# Redesigning a minibinder for dihydrofolate reductase

The target is a bacterial dihydrofolate reductase.

Target sequence: MIISFVVAVAQNGVIGSHNDLPFYIPEDLRHFKKLTEGRTVLMGRNTFNSILKRLGKPLPNRKNVVVTHDLNFHQEGVIVFHSLEEALKQLEKDTDELMIAGGAQIYKQLVDLGQVDRIYMTHVHKKVEGDIMFPELDLSKWKKFDEERHEEFTWTTYDRI

Starting binder: MSEEEREEYKREARAFIRALKKEYEREGKSLEEIEEDLEELILMQHPELRDDFAGMFERVVEEE

This is the structural model for those sequences.
């Protein structure tokens, strides 16, 4: 199973804020949809709650997986695991590429475990205010294999060396 | 959010709907598929427009 991050990161490492998305890039939302549509998307409870607040439903046309230690969490159309290890073990049976949509705690756990194979990163060309940070990653141990530059952002795909 | 800001977001959303609807039609998507895809993209950006989306989409469809 390939474990892939999908993440937009500001120049100062910010990926989110407690109350809102930190940046407005419509092209990146379309890019996220293209990358994840028809695939399994794993996220933490806070990321899922943000999606639910915005859409009123889980991500359409994707297998939505939420990892949370809240044993009482239930949502129609969502597969729930209570640990990341359990989720990875079960999903490995029938998933070719697992798309990780955050949040920061899920990214950090997978980085700490060394279980990230690919990163679809949107490099946002500005610093933004926010309190949710992408975990430190030594990108020199990753190779770029695709890059698309735009005025306000760059899409870069990294594979682990 | 002010009423002026809301009207600006609605204007931007309608322009986005026009442009992307044309693209999706060239890809052979049905009107239902187009509406669902655009709803996701608009509401991820502007969740405050949830109650406005159906009317905005219908208005763009009627322009054709």
């Amino acid at each position: 199973m390939i474990i892939s991050f999908v993440v937009a990161v500001a120049q100062n490492g910010v990926i989110g804020s407690h109350n809102d998305l930190p940046f407005y890039i419509p092209e990146d939302l379309r890019h996220f949809k293209k990358l994840t549509e028809g695939r399994t998307v794993l996220m933490g409870r806070n990321t899922f709650n943000s999606i639910l607040k915005r859409l009123g439903k889980p991500l359409p046309n994707r297998k939505n997986v939420v990892v949370t230690h809240d044993l009482n969490f239930h949502q129609e159309g969502v597969i729930v695991f209570h640990s990341l290890e359990e989720a990875l073990k079960q999903l490995e049976k029938d998933t070719d590429e697992l798309m990780i949509a955050g949040g920061a705690q899920i990214y950090k756990q997978l980085v700490d475990l060394g279980q990230v194979d690919r990163i679809y990163m949107t490099h946002v060309h500005k610093k933004v205010e926010g309190d949710i940070m992408f975990p430190e990653l030594d990108l020199s141990k990753w190779k770029k294999f695709d890059e698309e530059r735009h005025e306000e952002f760059t899409w870069t795909t990294y594979d682990r060396i | 959010m002010s009423e002026e800001e809301r009207e600006e977001y609605k204007r931007e959303a309608r322009a986005f709907i026009r442009a992307l609807k044309k693209e999706y039609e060239r890809e052979g998507k049905s009107l239902e598929e187009i509406e669902e895809d655009l709803e996701e993209l608009i509401l991820m950006q502007h969740p405050e427009l949830r109650d406005d989306f159906a009317g905005m989409f219908e208005r763009v469809v009627e322009e054709e």

All structures here, and all verdicts on whether a change helps, hurts or preserves binding, are computed rather than measured.

## D37A, Q45R, P47A and R50W

In the starting binder, our first baseline, D37 forms a salt bridge with target K33, and Q45 hydrogen-bonds to target Y24. P47 rests against target R54, while R50 hydrogen-bonds to the target backbone from K53 to L55.

Predicted binding is far weaker, and the mutant has no reliable placement on the target. Losing the salt bridge and the arginine's backbone bonds may both contribute.

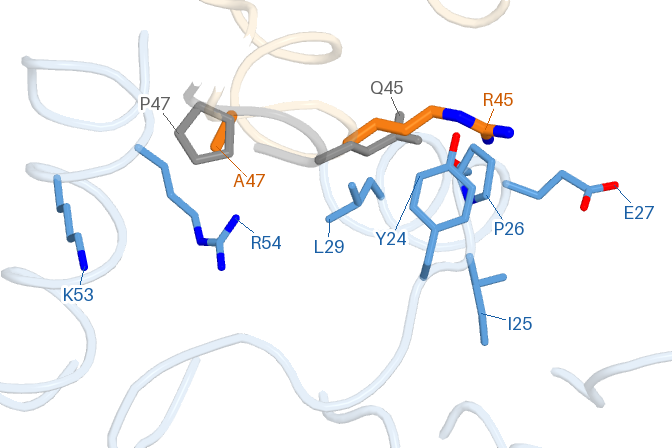
Q45R and P47A overlaid on the baseline pose near target Y24, P26 and R54, with old side chains gray, new ones orange and target residues blue. Here and below, any dashes link polar atoms that lie close in one sampled model; the text counts only contacts that most of the models share.

## F16A, L20V, D37N and M44Q

Binder F16 grazes target P26, L20 leans on target R30, and D37 pairs with target K33. M44, on the second helix, nestles among target L29, R54 and L55.

This mutant comes out far behind in the prediction, with no convincing bound arrangement. Polar glutamine probably suits the leucines around position 44 poorly, though the other changes may share the blame.

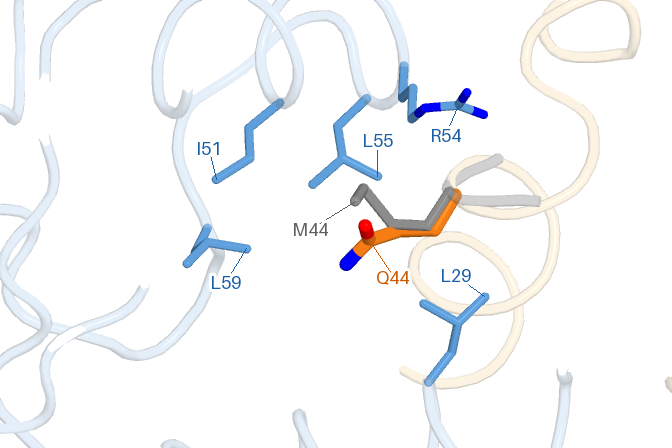
M44Q among target L29, R54 and L55.

## E12K, L20W, E39Q and Q45E

On the binder, E12 skims target Y24, L20 meets target R30, and E39 forms a salt bridge with target K57. Q45 lies across target Y24, P26 and L29.

The result is inferior by the score. E45 keeps the hydrogen bond and packing with target Y24 but leaves P26 and L29. W20 lies against target E27 and R30, Q39 only brushes K57, and K12 has no stable partner. Elsewhere, the losses include binder E23's salt bridge to target R30. One plausible reading is that a charge at position 45 fits badly on this largely nonpolar patch.

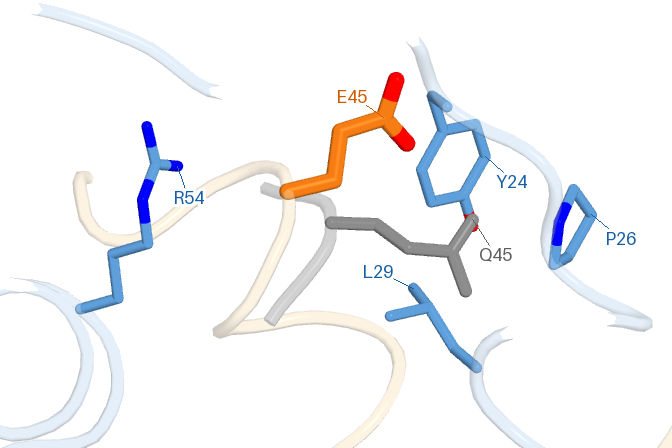
Q45E beside target Y24, P26 and L29.

## D37S, E40D and H46N

Binder D37 and E40 both pair with target K33, and E40 also bridges to target R62 and touches L55. Binder H46, in a loop, sits against target Y24.

The mutant is predicted to bind far more weakly, and its position is uncertain. Aspartate keeps the charge at position 40 but may be too short to span K33 and R62, while serine removes the neighboring acid.

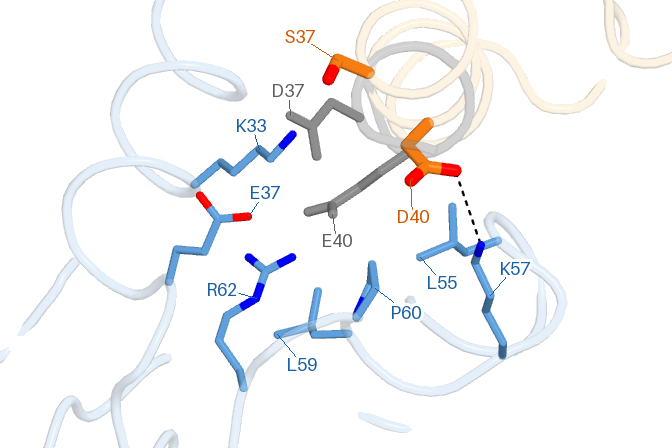
E40D and D37S near target K33, E37 and R62.

## E36Y, E39V, L43A and M44Y

Along the binder's second helix, E36 hydrogen-bonds to target N61 and E39 pairs with target K57. L43 lightly touches target R54 and L55, where M44 makes fuller contact.

By the score, this combination is far inferior, and no trustworthy complex emerges. A rigid tyrosine ring may not fit where flexible methionine does, and the loss of acids could add to the cost.

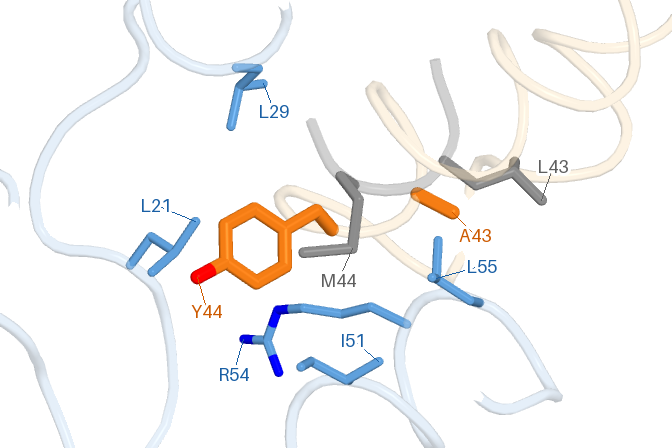
M44Y and L43A near target L29, R54 and L55.

## D37E, E40Q, L43F and H46L

Binder D37 and E40 supply the negative charge around target K33. L43 sits at the edge of target R54 and L55, and H46 contacts target Y24.

Predicted binding is again much weaker, with no dependable pose to inspect. Glutamine has glutamate's reach but cannot form its salt bridges, which makes E40Q a reasonable suspect.

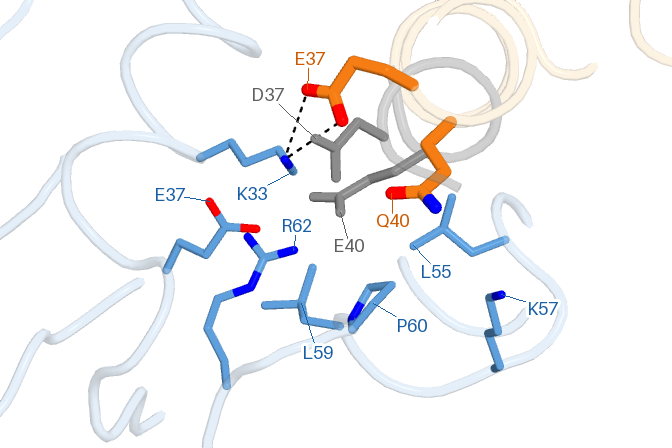
E40Q and D37E beside target K33, E37 and R62.

## E36R, M44P, P47I and R50K

Binder E36 bonds to target N61, while M44, P47 and R50 gather around target R54. M44 also makes a backbone hydrogen bond with that arginine.

The prediction puts this mutant far behind and cannot place it securely. Proline lacks the amide hydrogen a helix relies on, so it may distort the second helix as well as remove methionine's packing.

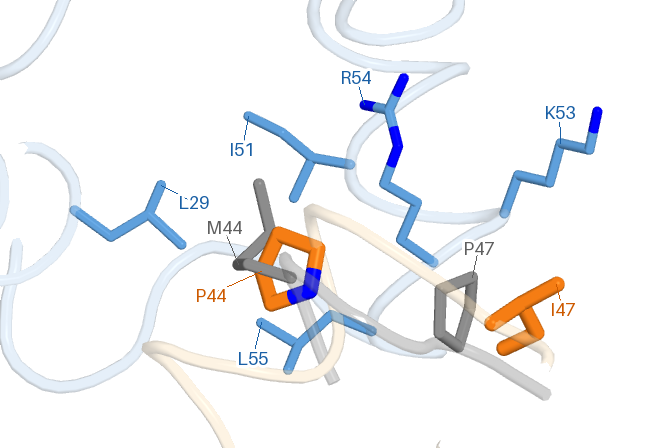
M44P and P47I near target L29, K53 and R54.

## L41W, L43I, M44V and R50I

Binder L41 fits against target L29, R30 and K33. M44 and, more loosely, L43 meet target R54 and L55, whose backbone R50 holds.

Much weaker binding is predicted, without a clear docking geometry. Tryptophan may crowd the interface, valine may underfill methionine's place, and an isoleucine side chain cannot replace arginine's hydrogen bonds.

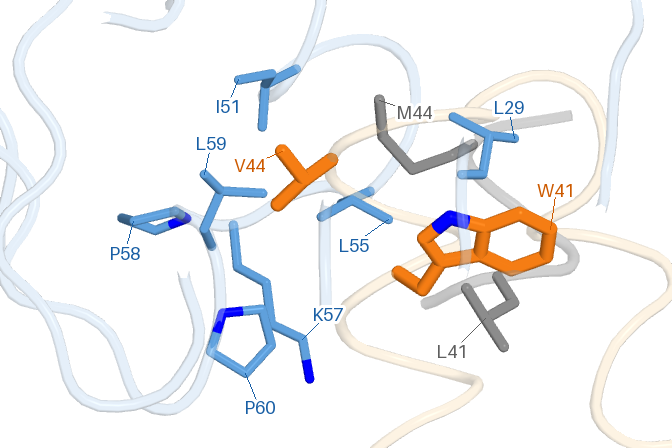
M44V and L41W overlaid on the baseline pose near target L29, I51 and L55.

## L20F, D37V and E40P

Binder L20 touches target R30, D37 pairs with target K33, and E40 links target K33 and R62.

The mutant is far inferior by the score and finds no settled pose. Removing both acids while putting proline inside a helix probably costs charge pairing and shape together.

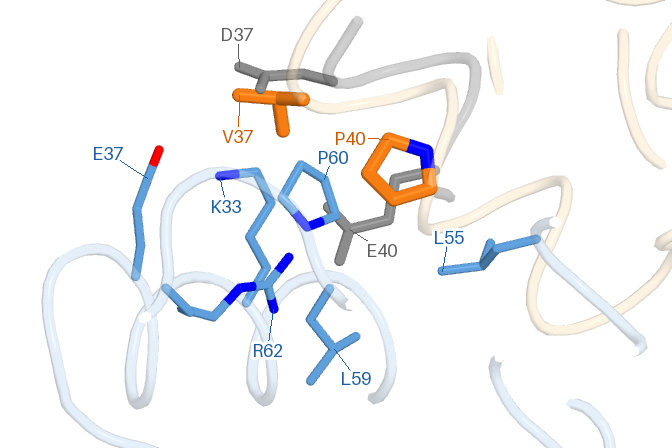
E40P and D37V near target K33, L55 and R62.

## E40V, L41S, M44Y and Q45Y

These binder residues line one face of the second helix. E40 engages target K33 and R62, while L41, M44 and Q45 surround target L29.

This version falls far behind in the prediction, with its binding mode unresolved. Lost salt bridges, a small polar serine and bulky rings could each spoil the fit.

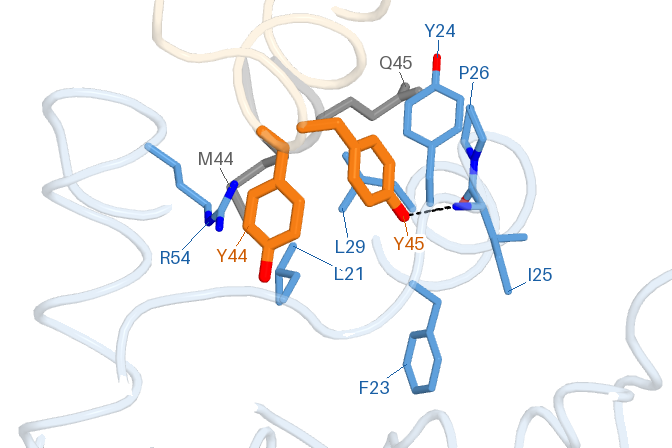
Q45Y and M44Y near target Y24, P26, L29 and R54.

## E39Q, E40P and P47I

Binder E39 pairs with target K57, and E40 with target K33 and R62. Loop residue P47 leans on target R54.

Predicted binding is far weaker, and the new contacts cannot be read reliably. As before, proline at position 40 may both disturb the helix and remove a useful charge.

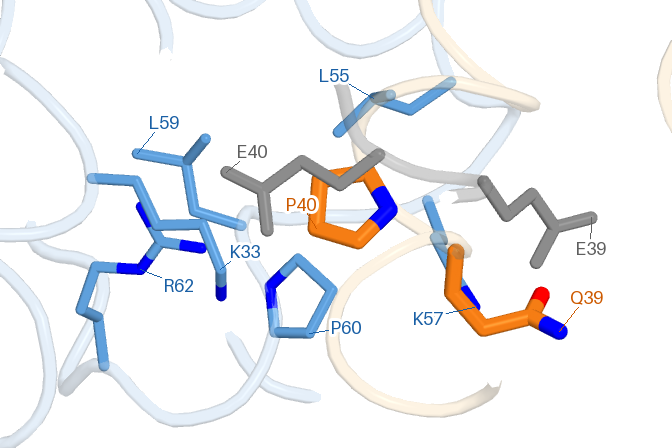
E40P and E39Q overlaid on the baseline pose near target K33, K57 and R62.

## E12S, E23S and E40M

Binder E12 has only a glancing contact with target Y24. E23 forms a salt bridge with target R30, as E40 does with target K33 and R62.

The mutant is predicted to bind much more weakly and lacks a credible pose, so the starting design remains the baseline. Methionine is comfortable in helices, which suggests that lost charge is the problem, at position 40 or elsewhere.

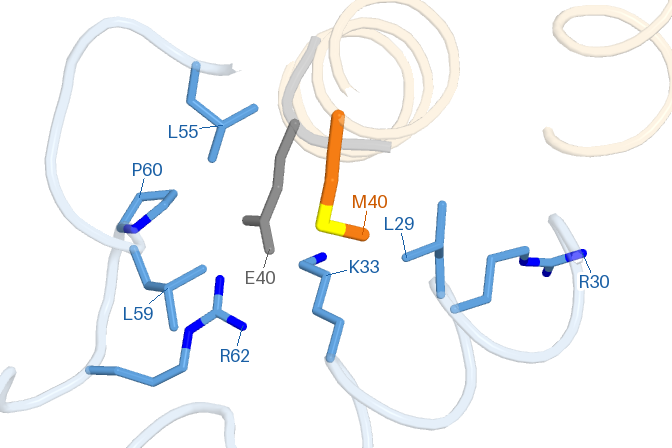
E40M among target K33, L55 and R62.

## F16I, L41I and Q45I

Binder F16 just reaches target P26, and L41 contacts target L29, R30 and K33. Q45 covers target Y24, P26 and L29, hydrogen-bonding to the tyrosine.

Predicted binding is far stronger, and all three changes enter the baseline. I16 now sits firmly on target P26, and I41 keeps L29 and R30. I45 covers the same patch as the glutamine, giving up the bond to target Y24 and gaining a backbone hydrogen bond with target R54.

The binder's first helix engages further: L20 reaches target P26, its own Y24 meets target R30, and E27 pairs with target K34. Binder H46 leaves target Y24. Compact hydrophobic side chains probably match this surface better, though no single change can take the credit.

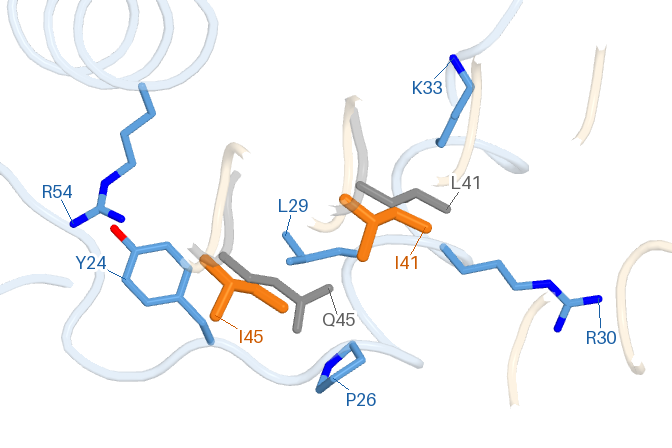
Q45I and L41I against target Y24, P26, L29 and R30.

## Y9K, K29H, E33K and E62R

Binder K29, in a loop, forms a salt bridge with target E37. Binder Y9, E33 and E62 have no lasting contact with the target.

This mutant comes out ahead in the prediction and becomes the baseline with all four changes. The binder's new K33 takes over the bridge to target E37, while K9, H29 and R62 find no stable partner and binder E23 slips off target R30. Replacing an acid with a base near target E37 is a plausible source of the gain, but it is not tested alone.

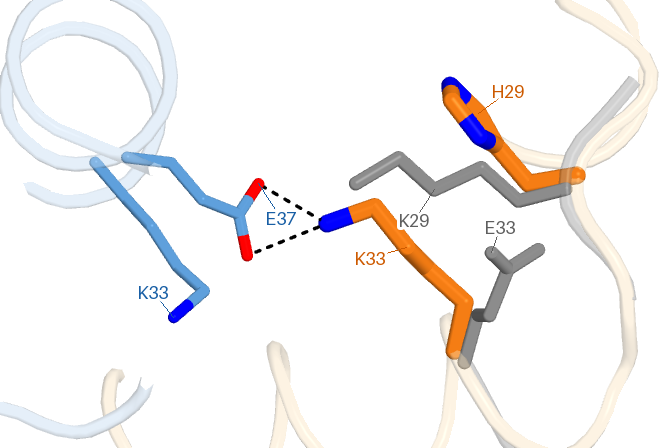
E33K and K29H near target K33 and E37.

## K33L, L43F and P47K

Binder K33 holds that bridge to target E37. L43 brushes target R54 and L55, and P47 rests on R54.

Predicted binding is weaker, so the baseline stands. F43 gains packing with target L55, and K47 lies along target K53 and R54. However, L33 has no steady partner, binder E27 loses target K34, and R50 trades a backbone bond at target L55 for one at K53. The extra packing apparently fails to repay the lost salt bridges.

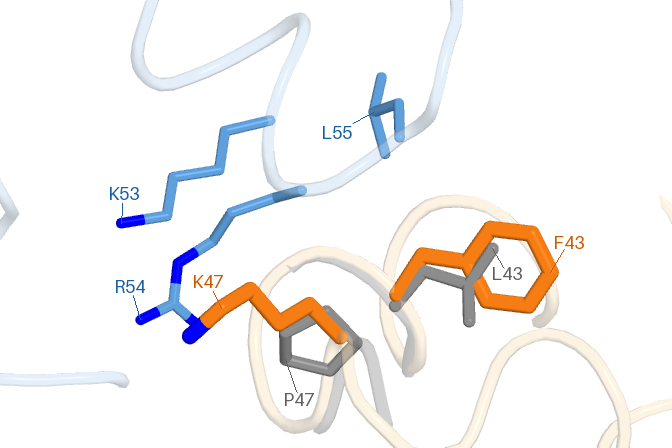
P47K and L43F beside target K53, R54 and L55.

## L20D, E27V, I45V and R50I

Binder L20 touches target P26, and E27 pairs with target R30 and K34. I45 covers target Y24, P26 and L29, while R50 bonds to the backbone of target R54 and L55.

The mutant is far inferior by the score and is set aside. D20 gains a salt bridge to target R30, but V27 loses contact, V45 only skims its patch, and I50 makes no hydrogen bonds. Valine may be too short at position 45, although the lost polar contacts could matter as much.

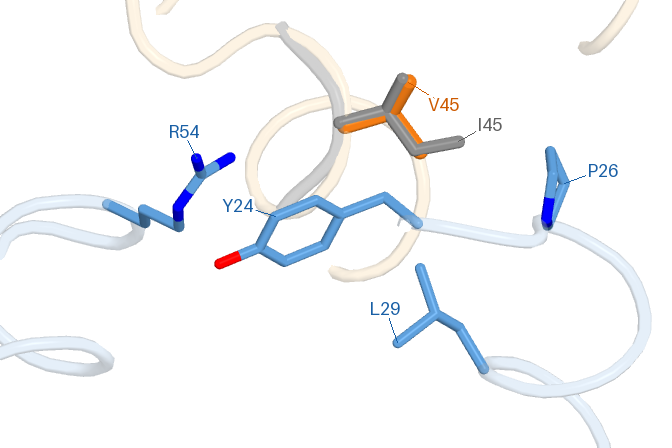
I45V near target Y24, P26, L29 and R54.

## E12D, E35K, E36A and M56I

Binder E36 hydrogen-bonds to target N61, whereas E12, E35 and M56 make no persistent target contact.

Predicted binding is essentially unchanged, and the baseline is kept. None of the new residues holds on to the target, suggesting that the bond to N61 contributes little.

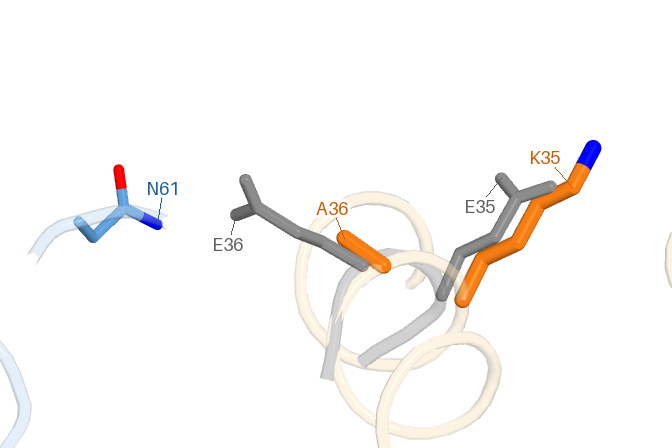
E36A and E35K near target N61.

## What this target wants

The best design combines F16I, L41I and Q45I with Y9K, K29H, E33K and E62R. It is predicted to bind far more tightly than the start, with a confidently modelled interface.

Final binder: MSEEEREEKKREARAIIRALKKEYEREGHSLEKIEEDLEEIILMIHPELRDDFAGMFERVVREE

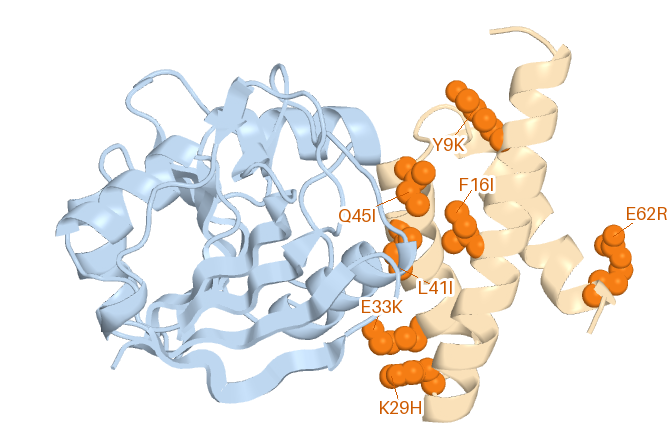
The final complex, with the target pale blue, the binder pale orange and side chains that differ from the start shown as orange spheres.

The predictions favor a hydrophobic center. Binder I16 and L20 meet target P26, while I41, M44 and I45 surround target L29, with flexible M44 extending to target R54 and L55. Alongside them, binder Y24 rests on target R30 and P47 on target R54.

Around that center, they favor complementary charges: acids at binder positions 27, 37 and 40 for target R30, K34, K33 and R62, and a lysine at binder position 33 for target E37. An arginine at position 50 holds the target backbone, while the hydrogen bond from position 36 looks dispensable.

Because changes come in groups, lessons about single positions remain inferences. Still, every mutant that replaces binder D37, E40, M44 or R50 comes out far behind in the prediction. The results also argue against proline within the second helix, a charged or undersized residue at position 45, and trading salt bridges for extra packing at the rim.